Client: The target is a BON domain-containing protein from Curtobacterium, with this sequence: MHRPLLTAHTVDTVTERWFTSAALDATGLIASLRIDEERIVLSGDTGCHAERTLALEIAEEVAGSGAVRNEITIRPLRVGADDTDGTVTARAAAALDALPGGDAITVTVLDHVATLHGVVPDVATRVASHAAVARTEGVHFVDNRVTVDDRPAL

The starting minibinder is: SYRSREAERITPNQRKVFMRILEKIEKETKSKELKEMARFVMSELEDDGADDLLVKYRFKSVVRESQAQ

Backbone model:
Amino acid sequence: MHRPLLTAHTVDTVTERWFTSAALDATGLIASLRIDEERIVLSGDTGCHAERTLALEIAEEVAGSGAVRNEITIRPLRVGADDTDGTVTARAAAALDALPGGDAITVTVLDHVATLHGVVPDVATRVASHAAVARTEGVHFVDNRVTVDDRPAL
Amino acid sequence: SYRSREAERITPNQRKVFMRILEKIEKETKSKELKEMARFVMSELEDDGADDLLVKYRFKSVVRESQAQ
């Protein structure tokens, strides 16, 4: 039976894979090495069980079976007056209205997933829009479908 | 939604990984704008006064843009 050695590189690889995964919002996740137990510990939170499972699967692919302790928690789902899809959509739209160029972007939030559409003149605007919506209260994941058209106006 | 205080910060490990990813994006992309944004986020990672949670989200946006190219 082969078991990979756990090093700081192992933690780096898990971290990199999490933050480059399109299906996972890794903002709340931490991977750390617990040398005394020879395990990678996964901590922090995700918005749903599917994300927690994906984060674990990625870590096991990297570190090997049996080398991972999963301490990830699920953020509580709350249904309150302020957290309906309509309320979260309005908050996210307001965040975009505050950005230069944000009027070119449409946002819709469904079940805490914000989807962004539009065409913007530069990458900086697309990146700023993603960040503004991602930190909006009630948004747990951003599916950014904004495209960049940087052709000069003639 | 509620996040732990630990998740609101960039850990030393994350900082190292984010820097390495951004350096690769900066060197490999043909987009002048993406180069500039990668450099901006790299400067934020070294700025003690930066809002770490916002930096994390900007980092994720840069990565997503690089993958779309």

Consultant: Every structure and effect discussed here is predicted, and none rests on binding measurements.

Client: The first variant puts F18L, E33M and L54F into the binder. F18 packs against target F19, E33 against target V123, and L54 grazes target A131 and R135. In the model, does this tighten or loosen the complex?

Consultant: It loosens it greatly, leaving no reliable pose. Losing the aromatic pairing with target F19 may matter, but the three mutations can't be separated.

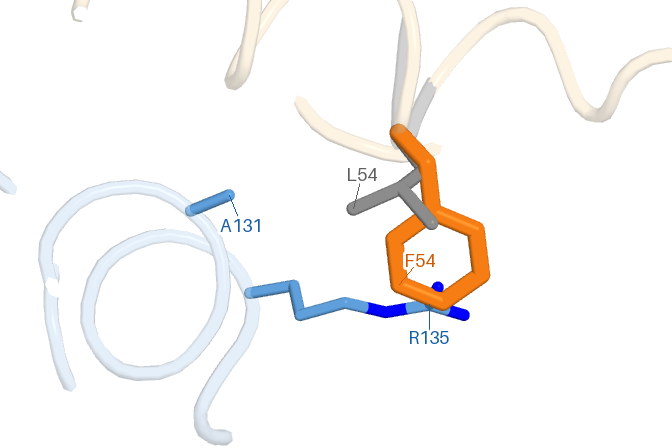
Binder L54F on the reference pose near target A131 and R135, with old side chains gray, new ones orange and target residues blue. These views use one predicted model apiece and draw its polar contacts as dashes; the discussion ignores those that don't recur across predictions.

Client: R3 forms a salt bridge with target D25, E6 touches target I30, and V17 lies against target D12, T15 and E16. With R3L, E6A and V17Q, is binding tightened or loosened?

Consultant: Much loosened, by the look of the prediction, and the binder's placement is uncertain. Removing a charge pair while making a packed valine polar may cost too much.

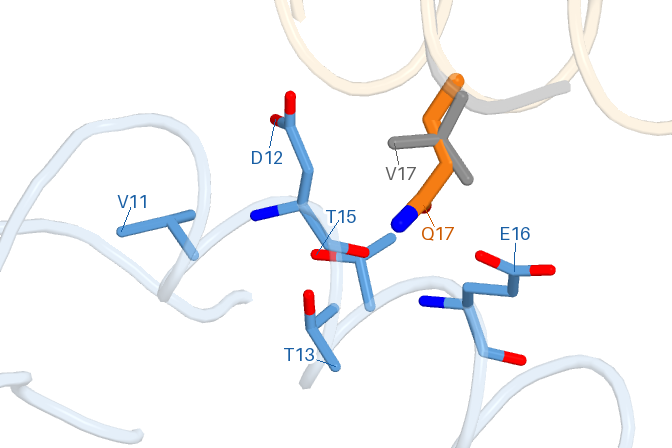
Binder V17Q on the reference pose near target D12, T15 and E16.

Client: S1 brushes target R75, F18 meets target F19, and Q67 hydrogen-bonds to the backbone of target T20. Is S1V, F18N and Q67L likely to gain or lose affinity?

Consultant: It is predicted to lose a great deal, with no dependable pose. A small, polar asparagine seems a poor partner for target F19.

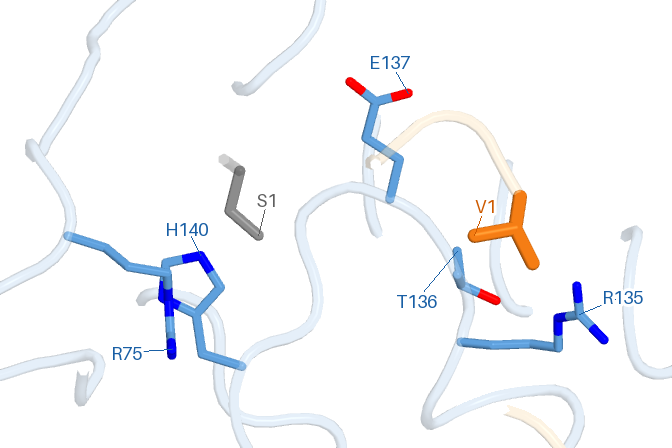
Binder S1V on the reference pose near target R75 and R135.

Client: N13 hydrogen-bonds to target D12 and T15, L54 skims target R135, and S61 touches target V127. Are N13S, L54D and S61Y likely to hurt the interaction?

Consultant: No, they are predicted to help greatly, and this becomes the reference. S13 keeps the bond to target D12, and D54 forms a salt bridge with target R135. Y61 packs against target V127 and H130 and hydrogen-bonds to target R126 and N144. Matching a charge and filling space beyond serine's reach probably both contribute.

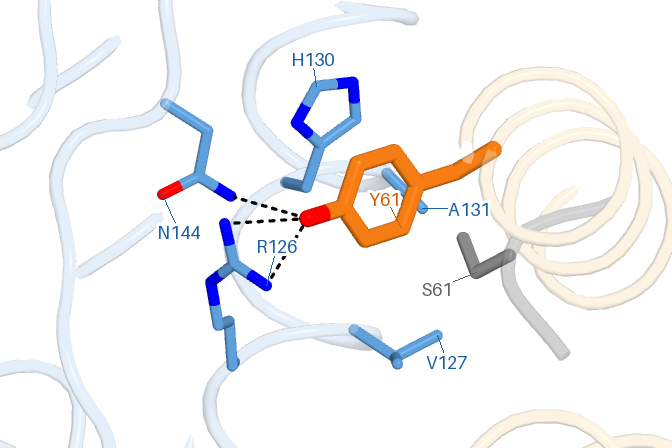
Binder S61Y with target R126, V127, H130 and N144.

Client: Next come R3Y, K16R, F40Y and Q67L. In this reference, R3 pairs with target D45 but sits near the positive target R75. K16 pairs with target D12, F40 covers target A124 and V127, and Q67 bonds to the target T20 backbone. Does the modelled complex tighten or loosen?

Consultant: It tightens, so all four carry forward in the new reference. Y3 lies against target T27, G28 and R75, and binder Y2 gains a hydrogen bond to that arginine. R16 and Y40 keep their predecessors' partners, while L67 hardly reaches target T20. Trading repulsion for aromatic packing at position 3 may be the main benefit.

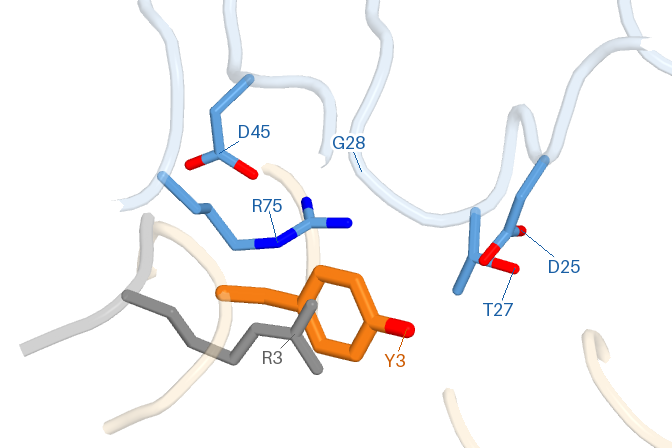
Binder R3Y with target T27, G28, D45 and R75.

Client: Y57 spans target T27, A131, A134 and R135, F59 touches target F19, and S66 has no lasting contact. Do Y57I, F59L and S66A tighten or loosen binding?

Consultant: Binding looks looser in the model. L59 still reaches target F19 and A66 stays uninvolved, but I57 loses target T27 and A134. A broad ring probably covers that patch better.

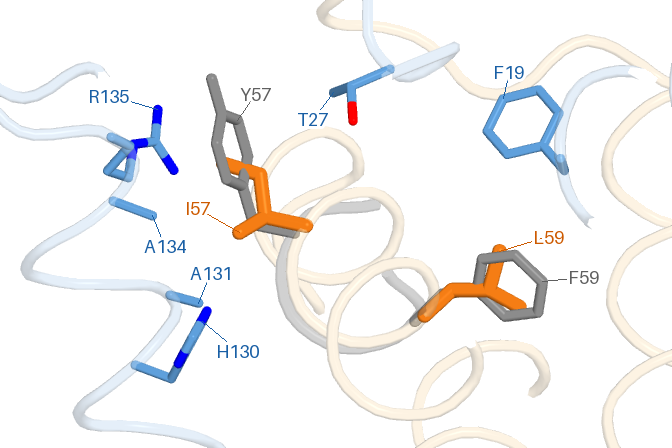
Binder Y57I and F59L with target F19, T27, A131, A134 and R135.

Client: Assess E36K, Y61D and L67F for gain or loss of affinity. E36 touches target V123 near the acidic D150, Y61 bonds to target R126 and N144, and L67 grazes target T20.

Consultant: A loss is predicted. K36 makes no stable contact, and F67 remains marginal. D61 forms a salt bridge with target R126 but gives up target H130 and N144, suggesting that a charge pair doesn't replace the tyrosine's reach.

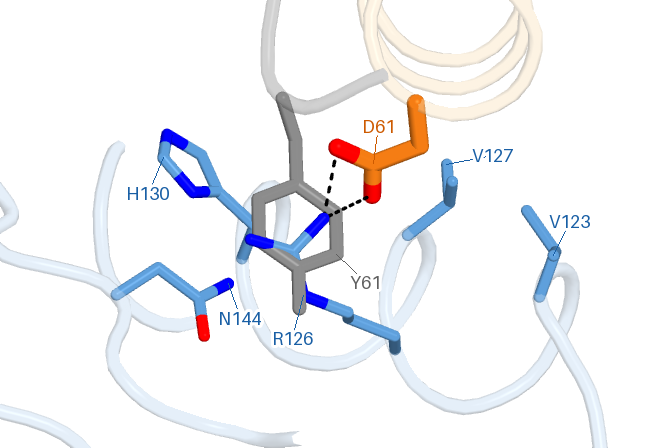
Binder Y61D with target R126, V127, H130 and N144.

Client: S4 brushes target G44 and D45, Y40 covers target A124 and V127, and L53 leans on target R135. Would S4V, Y40E and L53F hurt?

Consultant: Yes, badly, according to the prediction. F53 keeps target R135, but V4 and E40 have no steady partner, and binder Y2 lets go of target R75. Glutamate probably suits the nonpolar patch at position 40 poorly.

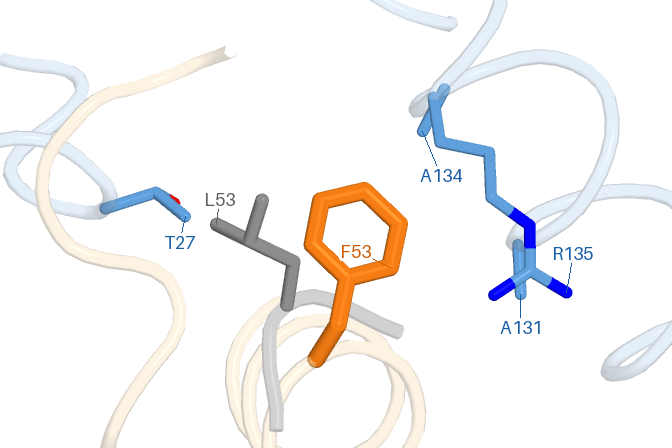
Binder L53F with target T27, A131 and R135.

Client: S13 hydrogen-bonds to target D12 and T15, Y40 rests on target A124 and V127, and R58 lies along target V127, A128 and A131. Do S13F, Y40F and R58F tighten or loosen the modelled complex?

Consultant: They loosen it sharply, and no convincing pose emerges. Phenylalanine at 13 can't make serine's hydrogen bonds and may crowd the target helix.

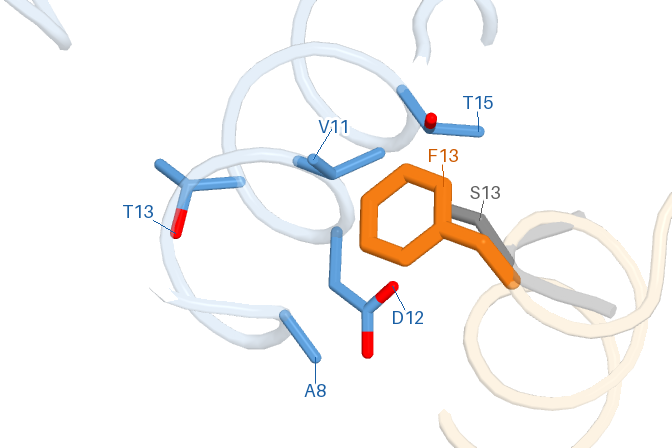
Binder S13F on the reference pose near target D12 and T15.

Client: What about Y40L, L53W and R64P? Y40 contacts target A124 and V127, L53 contacts target R135, and R64 packs against target F141 and bonds to the target V142 backbone. Tighter or looser?

Consultant: Far looser, as modelled. W53 adds contact with target T27, but L40 and P64 both disengage. Leucine may lack the reach, and proline can't donate the hydrogen bond and may distort the binder's third helix.

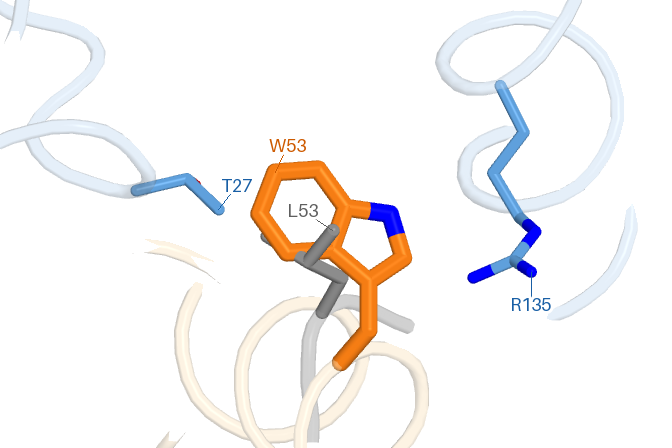
Binder L53W with target T27 and R135.

Client: E6 touches target I30, K32 just reaches target D150, and E33 touches target V123 while pairing with target R126. Would E6D, K32R and E33D gain or lose affinity?

Consultant: Likely neither; predicted affinity holds, and the reference stays. R32 gains a salt bridge with target D150, while the shorter D33 loses its bridge and D6 only skims target I30. These changes may cancel.

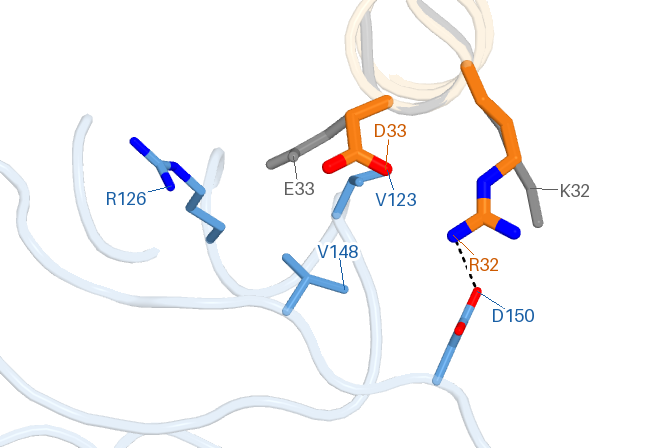
Binder K32R and E33D with target V123, R126 and D150.

Client: Q14 touches target T15 and F19 and bonds to the target L29 backbone. F18 meets target F19, and R58 lines target V127, A128 and A131. Are Q14M, F18V and R58F likely to hurt?

Consultant: Yes, a severe loss is expected. M14 keeps only target F19, V18 loses its contact, and F58 misses target A128. Every replacement of F18 so far accompanies a large predicted loss, which suggests its ring matters, though it never changes alone.

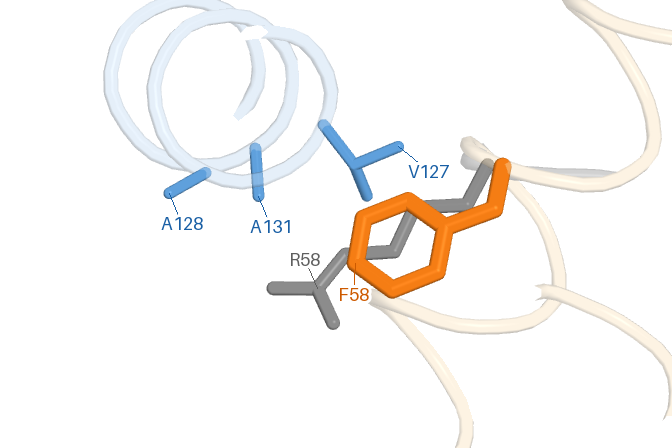
Binder R58F with target V127, A128 and A131.

Client: R16 pairs with target D12, I21 touches target E16, Y57 spans target T27, A131, A134 and R135, and F59 meets target F19. Does the modelled complex tighten or loosen with R16M, I21E, Y57F and F59Y?

Consultant: It loosens greatly, with no trustworthy pose. M16 can't form a salt bridge and E21 would put an acid beside target E16, so the charge changes seem likelier causes than the aromatic swaps.

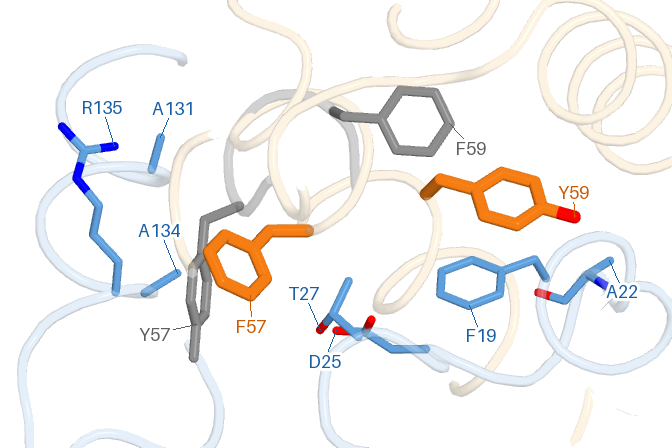
Binder Y57F and F59Y with target F19, T27, A131 and R135.

Client: Y2 and Y3 both contact target R75, S4 grazes target D45, and Y61 contacts target R126, V127, H130 and N144. With Y2H, Y3D, S4N and Y61H, is binding tighter or looser?

Consultant: Much looser in the prediction, and the binder shifts. H2 and D3 lose hold, N4 stays marginal, and H61 moves to target V113 and D143. The tyrosines may help fix the binder's orientation.

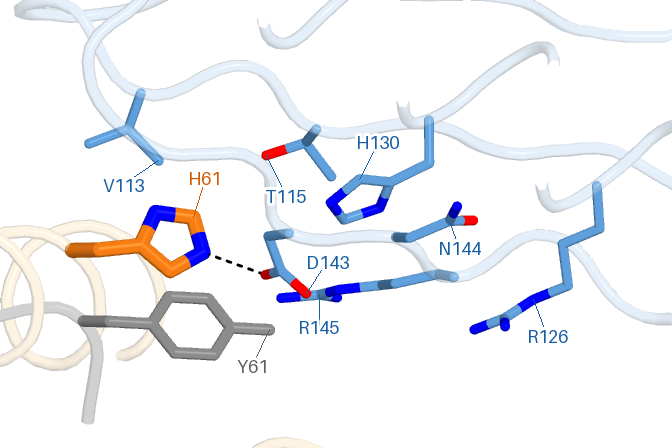
Binder Y61H with target V113, R126, H130 and D143.

Client: F18 packs with target F19, L53 with target R135, and K56 with target T27, also bonding to its backbone. Do F18L, L53A and K56R gain or lose affinity?

Consultant: They are expected to lose heavily, and the pose is unresolved. Shrinking two packing side chains may be responsible, consistent with the other F18 variants.

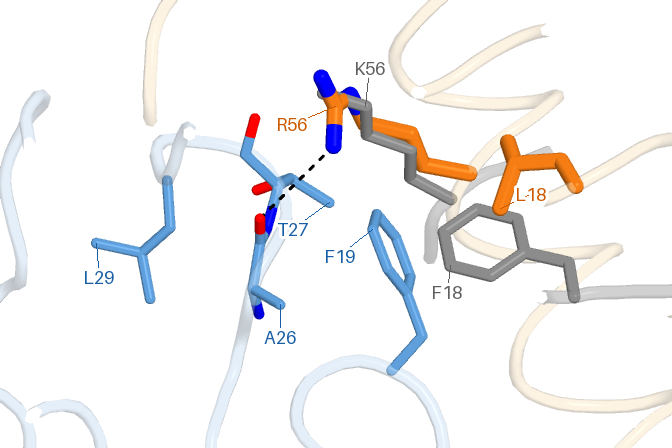
Binder F18L and K56R with target F19, T27 and L29.

Client: V17 sits against target D12, T15 and E16, E36 against target V123, and R64 against target F141 and V142. Would V17A, E36S and R64E hurt?

Consultant: Yes, the predicted damage is large, with no credible pose. Alanine and serine offer less packing surface, and glutamate can't replace arginine's hydrogen bond to the target backbone.

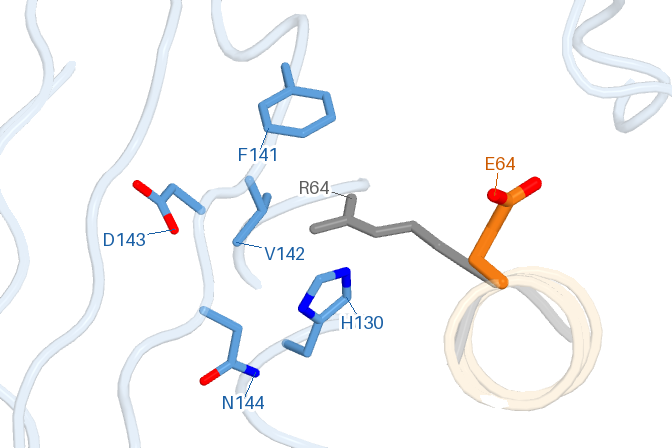
Binder R64E on the reference pose near target F141, V142 and D143.

Client: S4 skims target G44 and D45, R16 pairs with target D12, and Y40 covers target A124 and V127. Do S4N, R16K and Y40F tighten or loosen the modelled complex?

Consultant: They loosen it greatly. K16 and F40 keep the same partners, so their contacts don't explain it. N4 has no stable contact, binder Y2 loses target R75, and binder Y3 loses target T27, so the binder's opening loop may be disturbed.

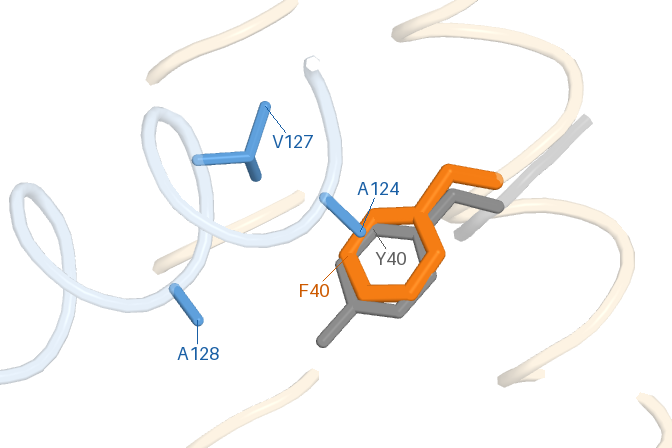
Binder Y40F with target A124, V127 and A128.

Client: Which design is best overall?

Consultant: The one carrying R3Y, N13S, K16R, F40Y, L54D, S61Y and Q67L, predicted to bind far better than the start, with a confidently modelled interface: SYYSREAERITPSQRRVFMRILEKIEKETKSKELKEMARYVMSELEDDGADDLDVKYRFKYVVRESLAQ

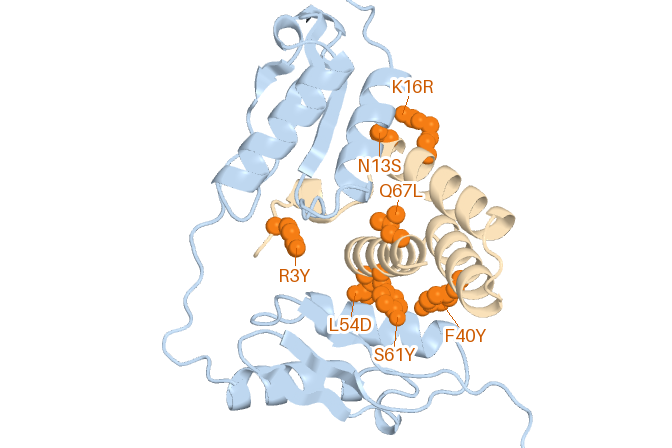
The final complex, with the target pale blue, the binder pale orange and the changed side chains as orange spheres.

Client: What does this target want from a binder?

Consultant: The predictions favor aromatic coverage with well-placed polar partners, though mutations made together leave individual roles uncertain. In the binder's opening loop, that means tyrosines at 2 and 3 against target R75. In the first helix, it means a small hydrogen-bonding residue at 13 and a positive charge at 16 for target D12, glutamine at 14, nonpolar residues at 17 and 21, and phenylalanine at 18 for target F19.

Along the target helix holding V127, they favor tyrosines at binder positions 40, 57 and 61, plus an acid at 54 for target R135. Binder R64 supplies a hydrogen bond to the neighboring target strand.

They argue against shrinking those aromatic rings, adding bulk at 13, placing acids at 21, 40 or 64, or putting proline in the third helix. An extra salt bridge doesn't appear to make up for lost packing.